Nanobody design against a bacterial VanZ-like domain-containing protein

The target was a bacterial VanZ-like domain-containing protein: MCHNVLMNKIVLWFLTLSWASLTFYLTTIPNFHPSNDTFVSWLLSNGGHFFFFGVIAILIPVKKYYAISLTSLYGLAIEFIQRGIPGRSFGLSDWALDTLGAITFLFLLKKLQSKP

The starting nanobody (numbered sequentially, not by an antibody scheme): QVKLEESGGGLVQAGGSLRLSCAASERFSIDYNMAWFRQAPGAEREFVAVINDDGTITYYADSVKGRFTISRDNAKVTVYLQMNNLKREDTAVYFCAVRLYRLGLRRAEDADYWGQGTQVTVSS

Every structure and effect described here was computed, and none was measured.

The first candidate combined S29A in CDR1, where S29 hydrogen-bonded to target K9, with L103M in CDR3, where L103 only grazed target Q113. It was inferior to the starting design by the score. No reliable pose emerged. Alanine cannot accept a hydrogen bond from lysine, which may have mattered, but the two changes were not separated. The starting design remained the template.

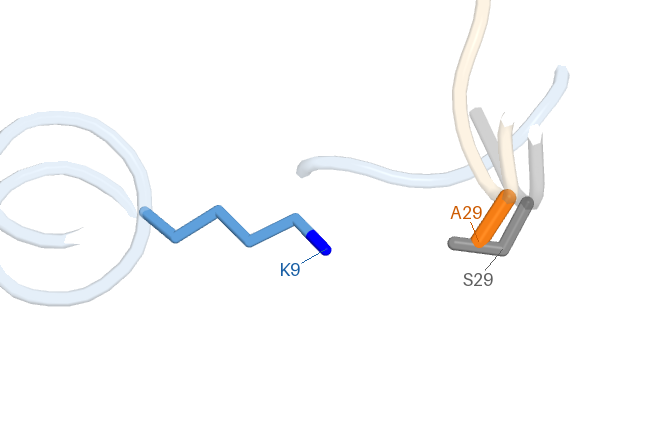
S29A beside target K9, with the old side chain in gray, the new one in orange and target residues in blue. These views use one predicted model apiece and draw its polar contacts as dashes; the description keeps to bonds found in a majority of the models.

D31Y replaced a CDR1 aspartate that lay against target K63 and hydrogen-bonded to the backbone of K64. This change was predicted to weaken binding greatly and was dropped. The binder could not be placed with confidence. A short, acidic side chain probably suited this lysine-rich spot better than a large neutral ring.

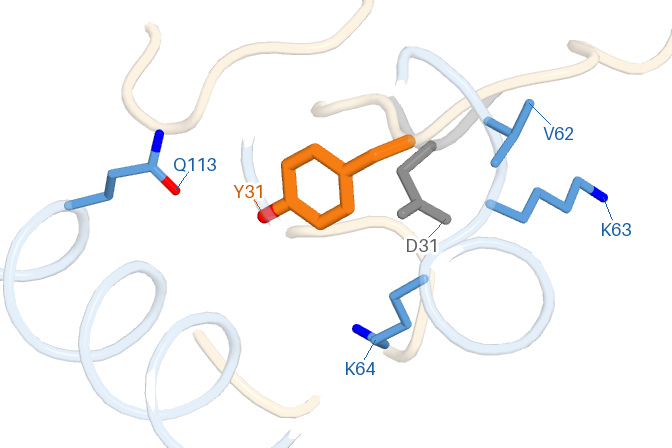
D31Y laid onto the template's pose, with target V62, K63, K64 and Q113.

Next came S29D with Y101F. S29 had its hydrogen bond to target K9, while Y101 in CDR3 packed against target L12 and P61 and bonded to the backbone of I58 and L59. The candidate was expected to be a stronger binder and became the template. D29 formed a salt bridge with K9, F101 settled against L12, L59, I60 and P61, and binder R106 gained contacts with target Q113 and K115. Charge pairing and a purely nonpolar ring in a hydrophobic patch could each have helped.

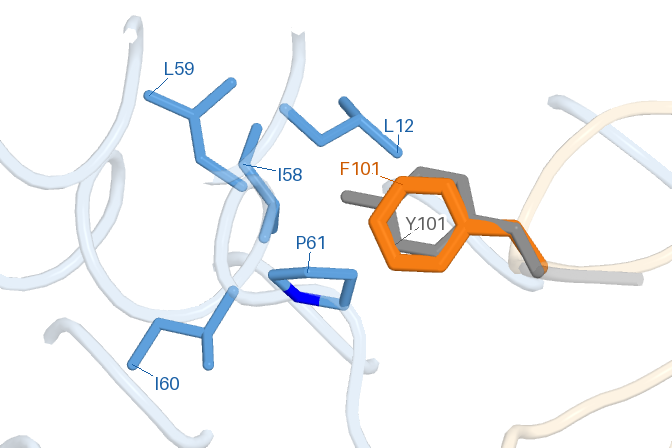
Y101F with target L12, I58, L59, I60 and P61.

N52L in CDR2 and G104R in CDR3 altered residues that only brushed target K110 and Q113, respectively. Together they were predicted to strengthen binding, and both entered the template. L52 packed against K110 and Q113. R104 rested on Q113 and hydrogen-bonded to the backbone of target L112, K115 and P116, while the backbone of binder L103 bonded to Q113. Arginine plausibly suited the free carbonyls at the end of the target's last helix, though the leucine may have contributed too.

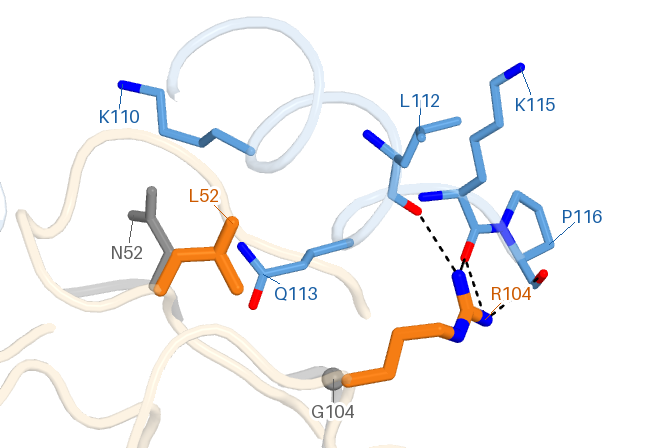
G104R and N52L with target K110, L112, Q113, K115 and P116.

Another candidate paired D31S with L103F. D31 held target K63 and the K64 backbone, and L103 had its backbone bond to target Q113. By the score it was far inferior, so the template stood. S31 barely reached V62 and K63, and F103 only skimmed Q113. Losing the aspartate's charge and hydrogen bond was a likely cause, given the result with D31Y.

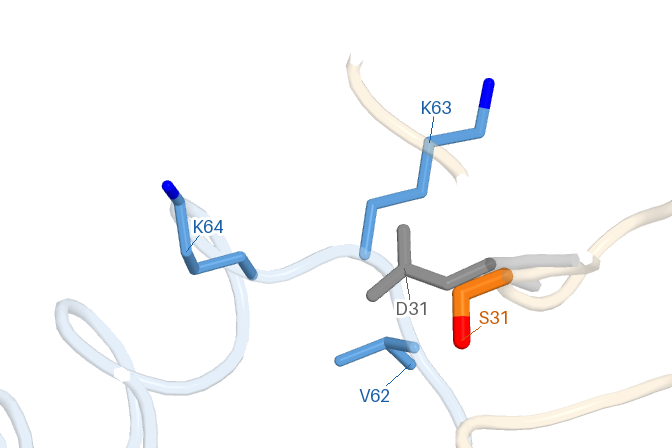
D31S with target V62, K63 and K64.

L52A and D54Q both fell in CDR2, where L52 leaned on target K110 and Q113 and D54 formed salt bridges with target K64 and K110. A weaker binder was expected, and neither was kept. A52 touched only Q113, and Q54 found no lasting partner. Binder D53 picked up a salt bridge to K110, but T56 and L103 lost their hydrogen bonds to the target. Reduced packing and the missing negative charge were both plausible costs.

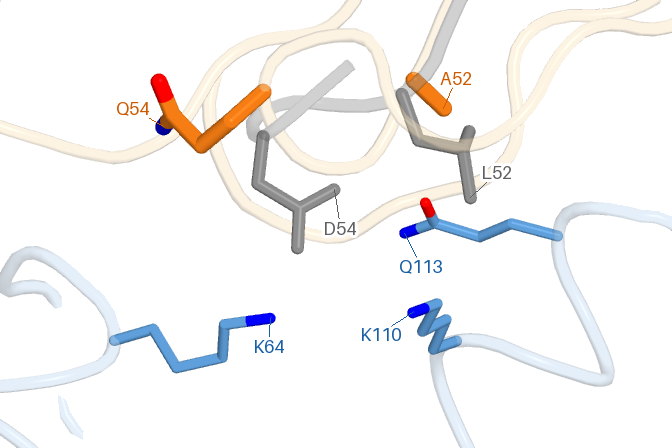
L52A and D54Q with target K64, K110 and Q113.

D31E and D54Y changed the aspartate at target K63 and K64 and the one bridging K64 and K110. The pair was predicted to weaken binding severely and was discarded. There was no trustworthy pose to inspect. Tyrosine could not replace the salt bridges, and glutamate, although still acidic, may have been too long for the backbone bond at K64.

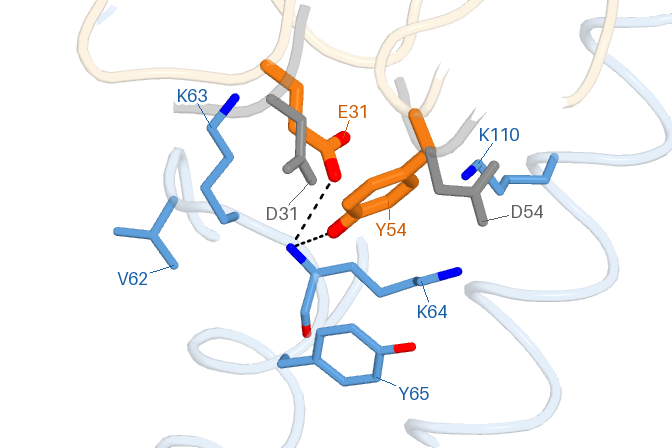
D31E and D54Y with target V62, K63, K64, Y65 and K110.

I30Y in CDR1 was then combined with L103F. I30 packed against target K9, P61 and V62, and L103 bonded through its backbone to target Q113. This candidate was superior by the score and took over as the template. Y30 hydrogen-bonded to K9 and touched P61, while D29 lost its salt bridge. F103 packed against target N8 and L12, and F101 left L59 but added V5, N8 and K9. Broader aromatic cover of the target's first helix may explain the gain. The result also pointed to D31S as the main liability in the earlier pairing with L103F.

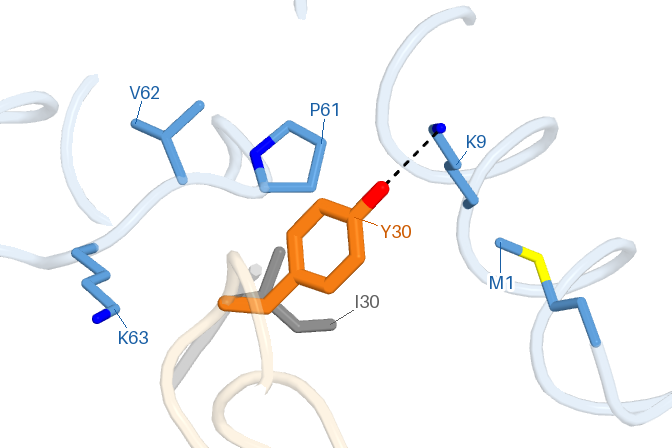
I30Y with target M1, K9, P61, V62 and K63.

D112N was tried alone, at a CDR3 aspartate that rested against target V5. It was expected to give a much weaker binder and was not kept. N112 still touched V5, so the contacts did not explain the drop. The aspartate may have helped hold the loop in shape.

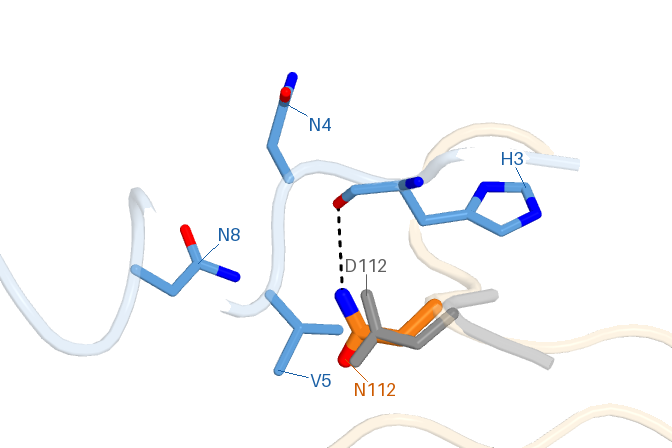
D112N with target H3, N4, V5 and N8.

The following candidate carried I57T in CDR2 and D112E. I57 packed against target K110 and S114, and D112 against target V5. It proved far inferior to the template by the score and was set aside. T57 scarcely touched its former partners, while E112 kept V5 and added a hydrogen bond to N8. Binder D54 lost its salt bridge to K64, T56 its bond to K110, and F101 its contact with V5. Either the smaller threonine or the longer acid could have unsettled the fit.

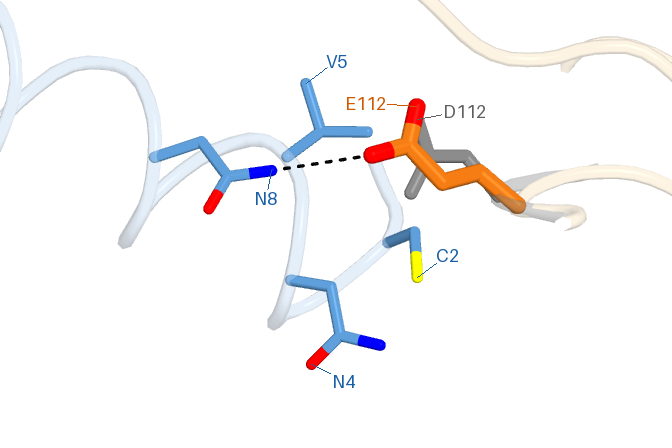
D112E with target C2, N4, V5 and N8.

I57L came with L100Y in CDR3, replacing side chains that lay against target K110 and S114 and against target V5, respectively. Binding was predicted to weaken sharply, leaving the template as it was. Both new residues kept those partners, but binder F101 lost V5 and N8, and F103 lost N8. The bulky tyrosine may have pushed these rings off the helix, although I57L could have shared the blame.

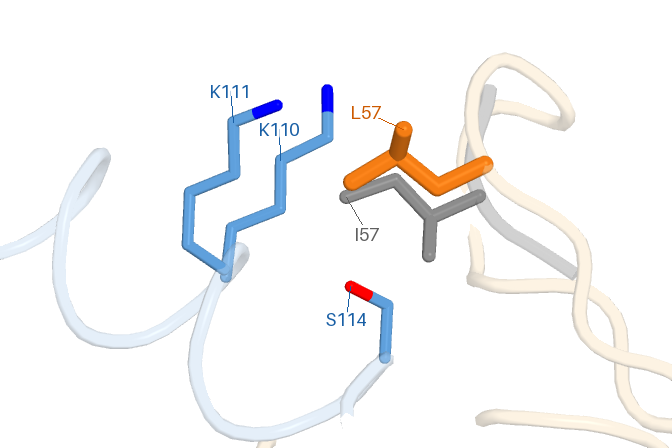
I57L with target K110, K111 and S114.

L100A, on its own, shortened the leucine that touched target V5. The candidate was expected to be a stronger binder and was adopted as the template. A100 still reached V5. Binder D29 regained its salt bridge with K9, while Y30 gave up its hold on K9 and P61. A small residue probably sufficed here and let the neighboring loops settle differently.

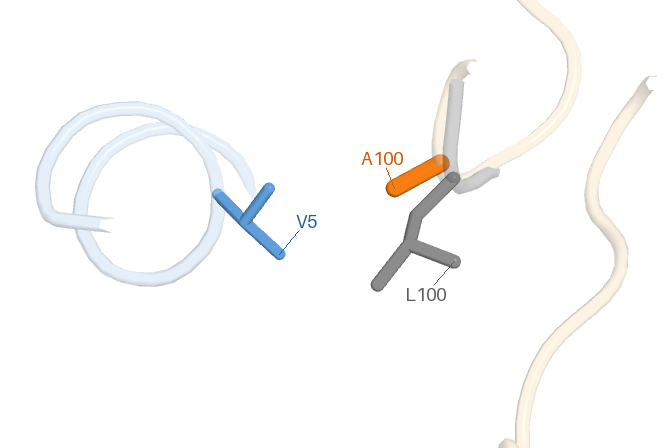
L100A with target V5.

L52D was tested alongside the reversal A100L. L52 packed against target K110 and Q113, and A100 against target V5. The score placed this candidate below the template, which was retained. D52 formed a salt bridge with K110 but no longer packed against Q113. With L100 back on V5, Y30 returned to K9 and P61 and the D29 salt bridge vanished. Undoing L100A could account for the decline, so the effect of D52 itself stayed unclear.

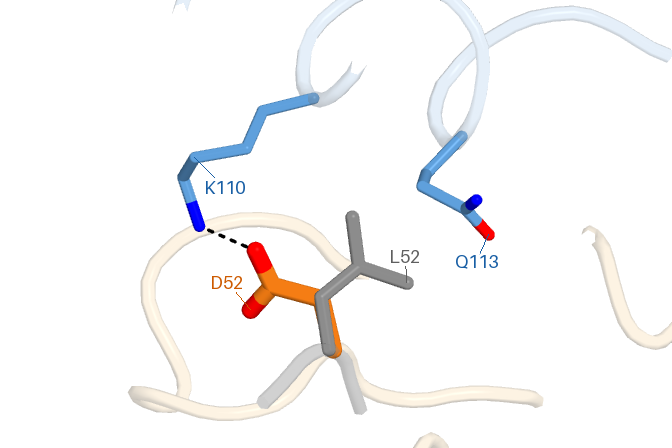
L52D with target K110 and Q113.

I57L was also paired with F103Y. I57 lay against target K110 and S114, while F103 packed against target N8 and L12 and bonded through its backbone to Q113. A far weaker binder was expected, and both changes were dropped. L57 kept the same partners, but Y103 made only glancing contact with L12 and Q113. The added hydroxyl may have fitted poorly beside L12. However, both candidates containing I57L had fared badly, so the shape of isoleucine may also have mattered.

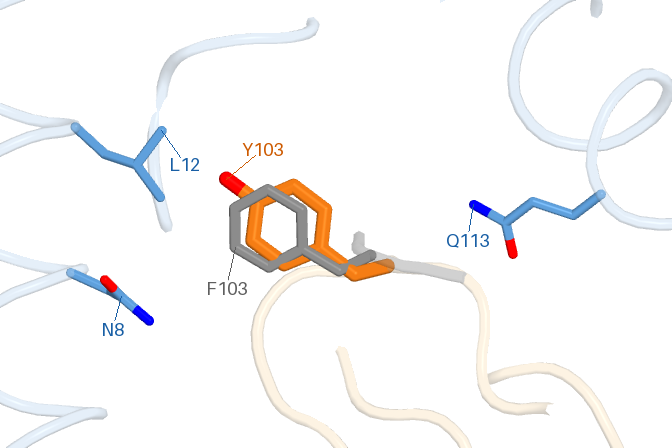
F103Y with target N8, L12 and Q113.

D112V put a nonpolar side chain where the aspartate met target V5. It was predicted to weaken binding and was not carried forward. V112 still packed against V5 and binder Y30 now did too, but F103 lost N8. Since amide, longer acid and valine had all kept the V5 contact, the apparent preference for aspartate probably had another source.

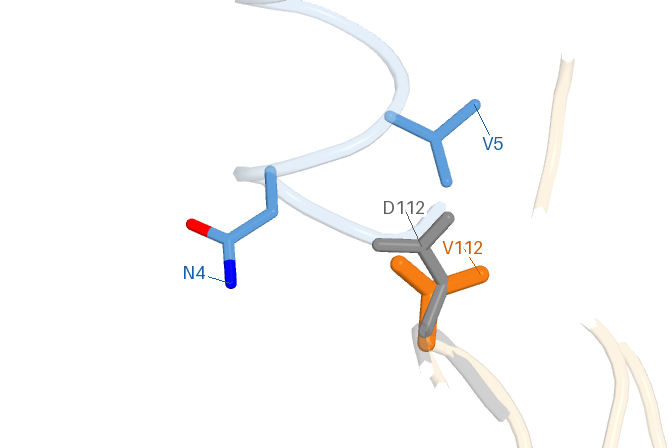
D112V with target N4 and V5.

R104F and R106D replaced CDR3 arginines that hydrogen-bonded to the target's backbone, R104 at L112, K115 and P116 and R106 at Q113, S114 and K115. The result was inferior by the score, and the arginines stayed. F104 packed against Q113 and K115, while D106 made no stable contact. Neither new side chain could donate hydrogen bonds to carbonyls, which likely explained the loss.

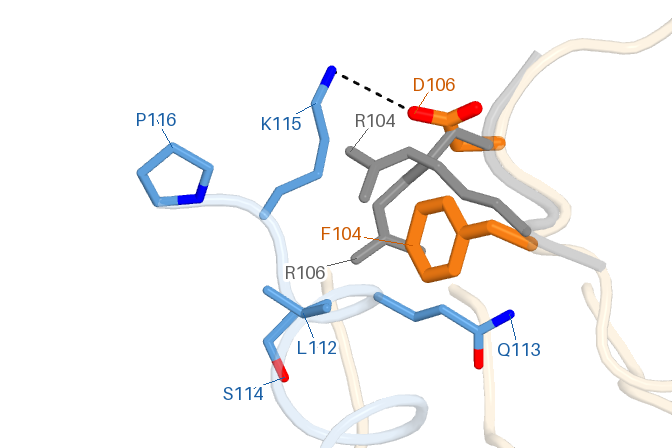
R104F and R106D with target L112, Q113, S114, K115 and P116.

Y30R was combined with R102Y. Y30 by now only brushed target V5, P61, V62 and K63. R102, in CDR3, hydrogen-bonded to the backbone of target I58, I60 and V62, packed against L106 and L109, and bonded through its own backbone to Q113. The changes were predicted to weaken binding heavily and were discarded. The pose shifted, with R30 on P61 and V62 and Y102 touching only L109. Binder A100 and F101 left V5, and D54 lost its bridge to K64. New contacts with K64 and Q113 apparently did not replace the arginine's anchoring, though R30 was not tested separately.

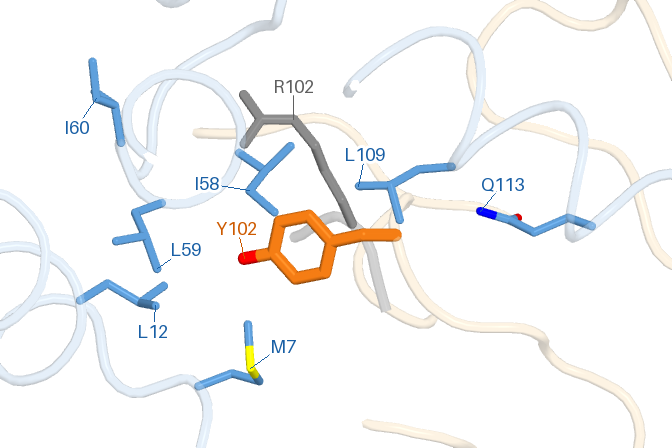
R102Y with target M7, L12, I58, L59, I60, L109 and Q113.

Y30I and D31Q altered the loosely engaged tyrosine and the aspartate holding target K63 and the K64 backbone. This candidate was expected to bind much more weakly, and the template was unchanged. Both new residues merely grazed the target around P61 and K63, and binder R102 lost its bond to I58. As with the other replacements at position 31, the loss of a short carboxylate was the likeliest cause.

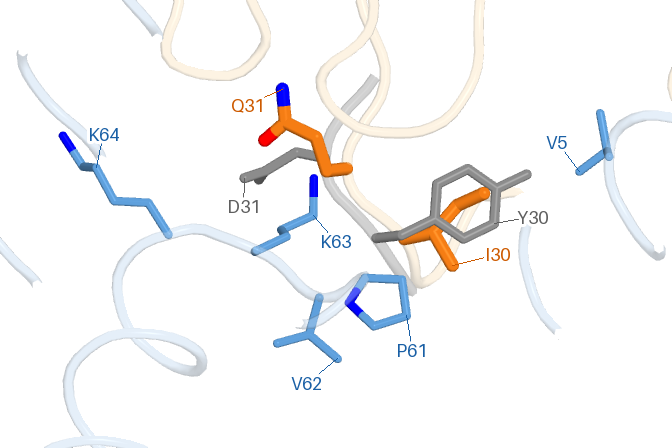
D31Q and Y30I with target V5, P61, V62, K63 and K64.

The best design was the template established by L100A, which also carried S29D, I30Y, N52L, Y101F, L103F and G104R. It was far superior to the start by the score, and its interface was predicted with confidence.

Its sequence was: QVKLEESGGGLVQAGGSLRLSCAASERFDYDYNMAWFRQAPGAEREFVAVILDDGTITYYADSVKGRFTISRDNAKVTVYLQMNNLKREDTAVYFCAVRAFRFRLRRAEDADYWGQGTQVTVSS

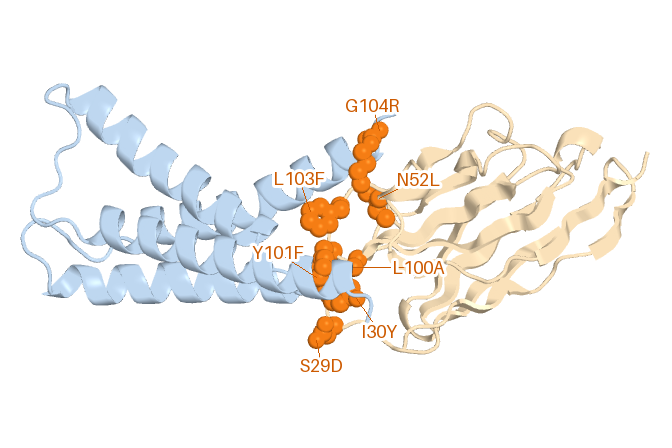
The final complex, with the target in pale blue, the binder in pale orange and side chains that differ from the start as orange spheres.

Overall, the predictions favored short acids facing the target's lysines: binder D29 at K9, D31 at K63 and the K64 backbone, D53 at K64, and D54 at K64 and K110. They favored arginines where the target offered backbone carbonyls, with R102 at the I58 to V62 stretch and R104 and R106 at the C-terminal end. The target's first helix suited phenylalanines at binder positions 101 and 103, with a small alanine at 100, while L52 and I57 supplied packing around target K110. Many of these preferences came from paired changes and were less certain individually.

The predictions argued most clearly against replacing D31 or D112, although the contacts never explained the latter. They also disfavored candidates that removed D54 or the CDR3 arginines, replaced I57, enlarged position 100 or added a hydroxyl to F103.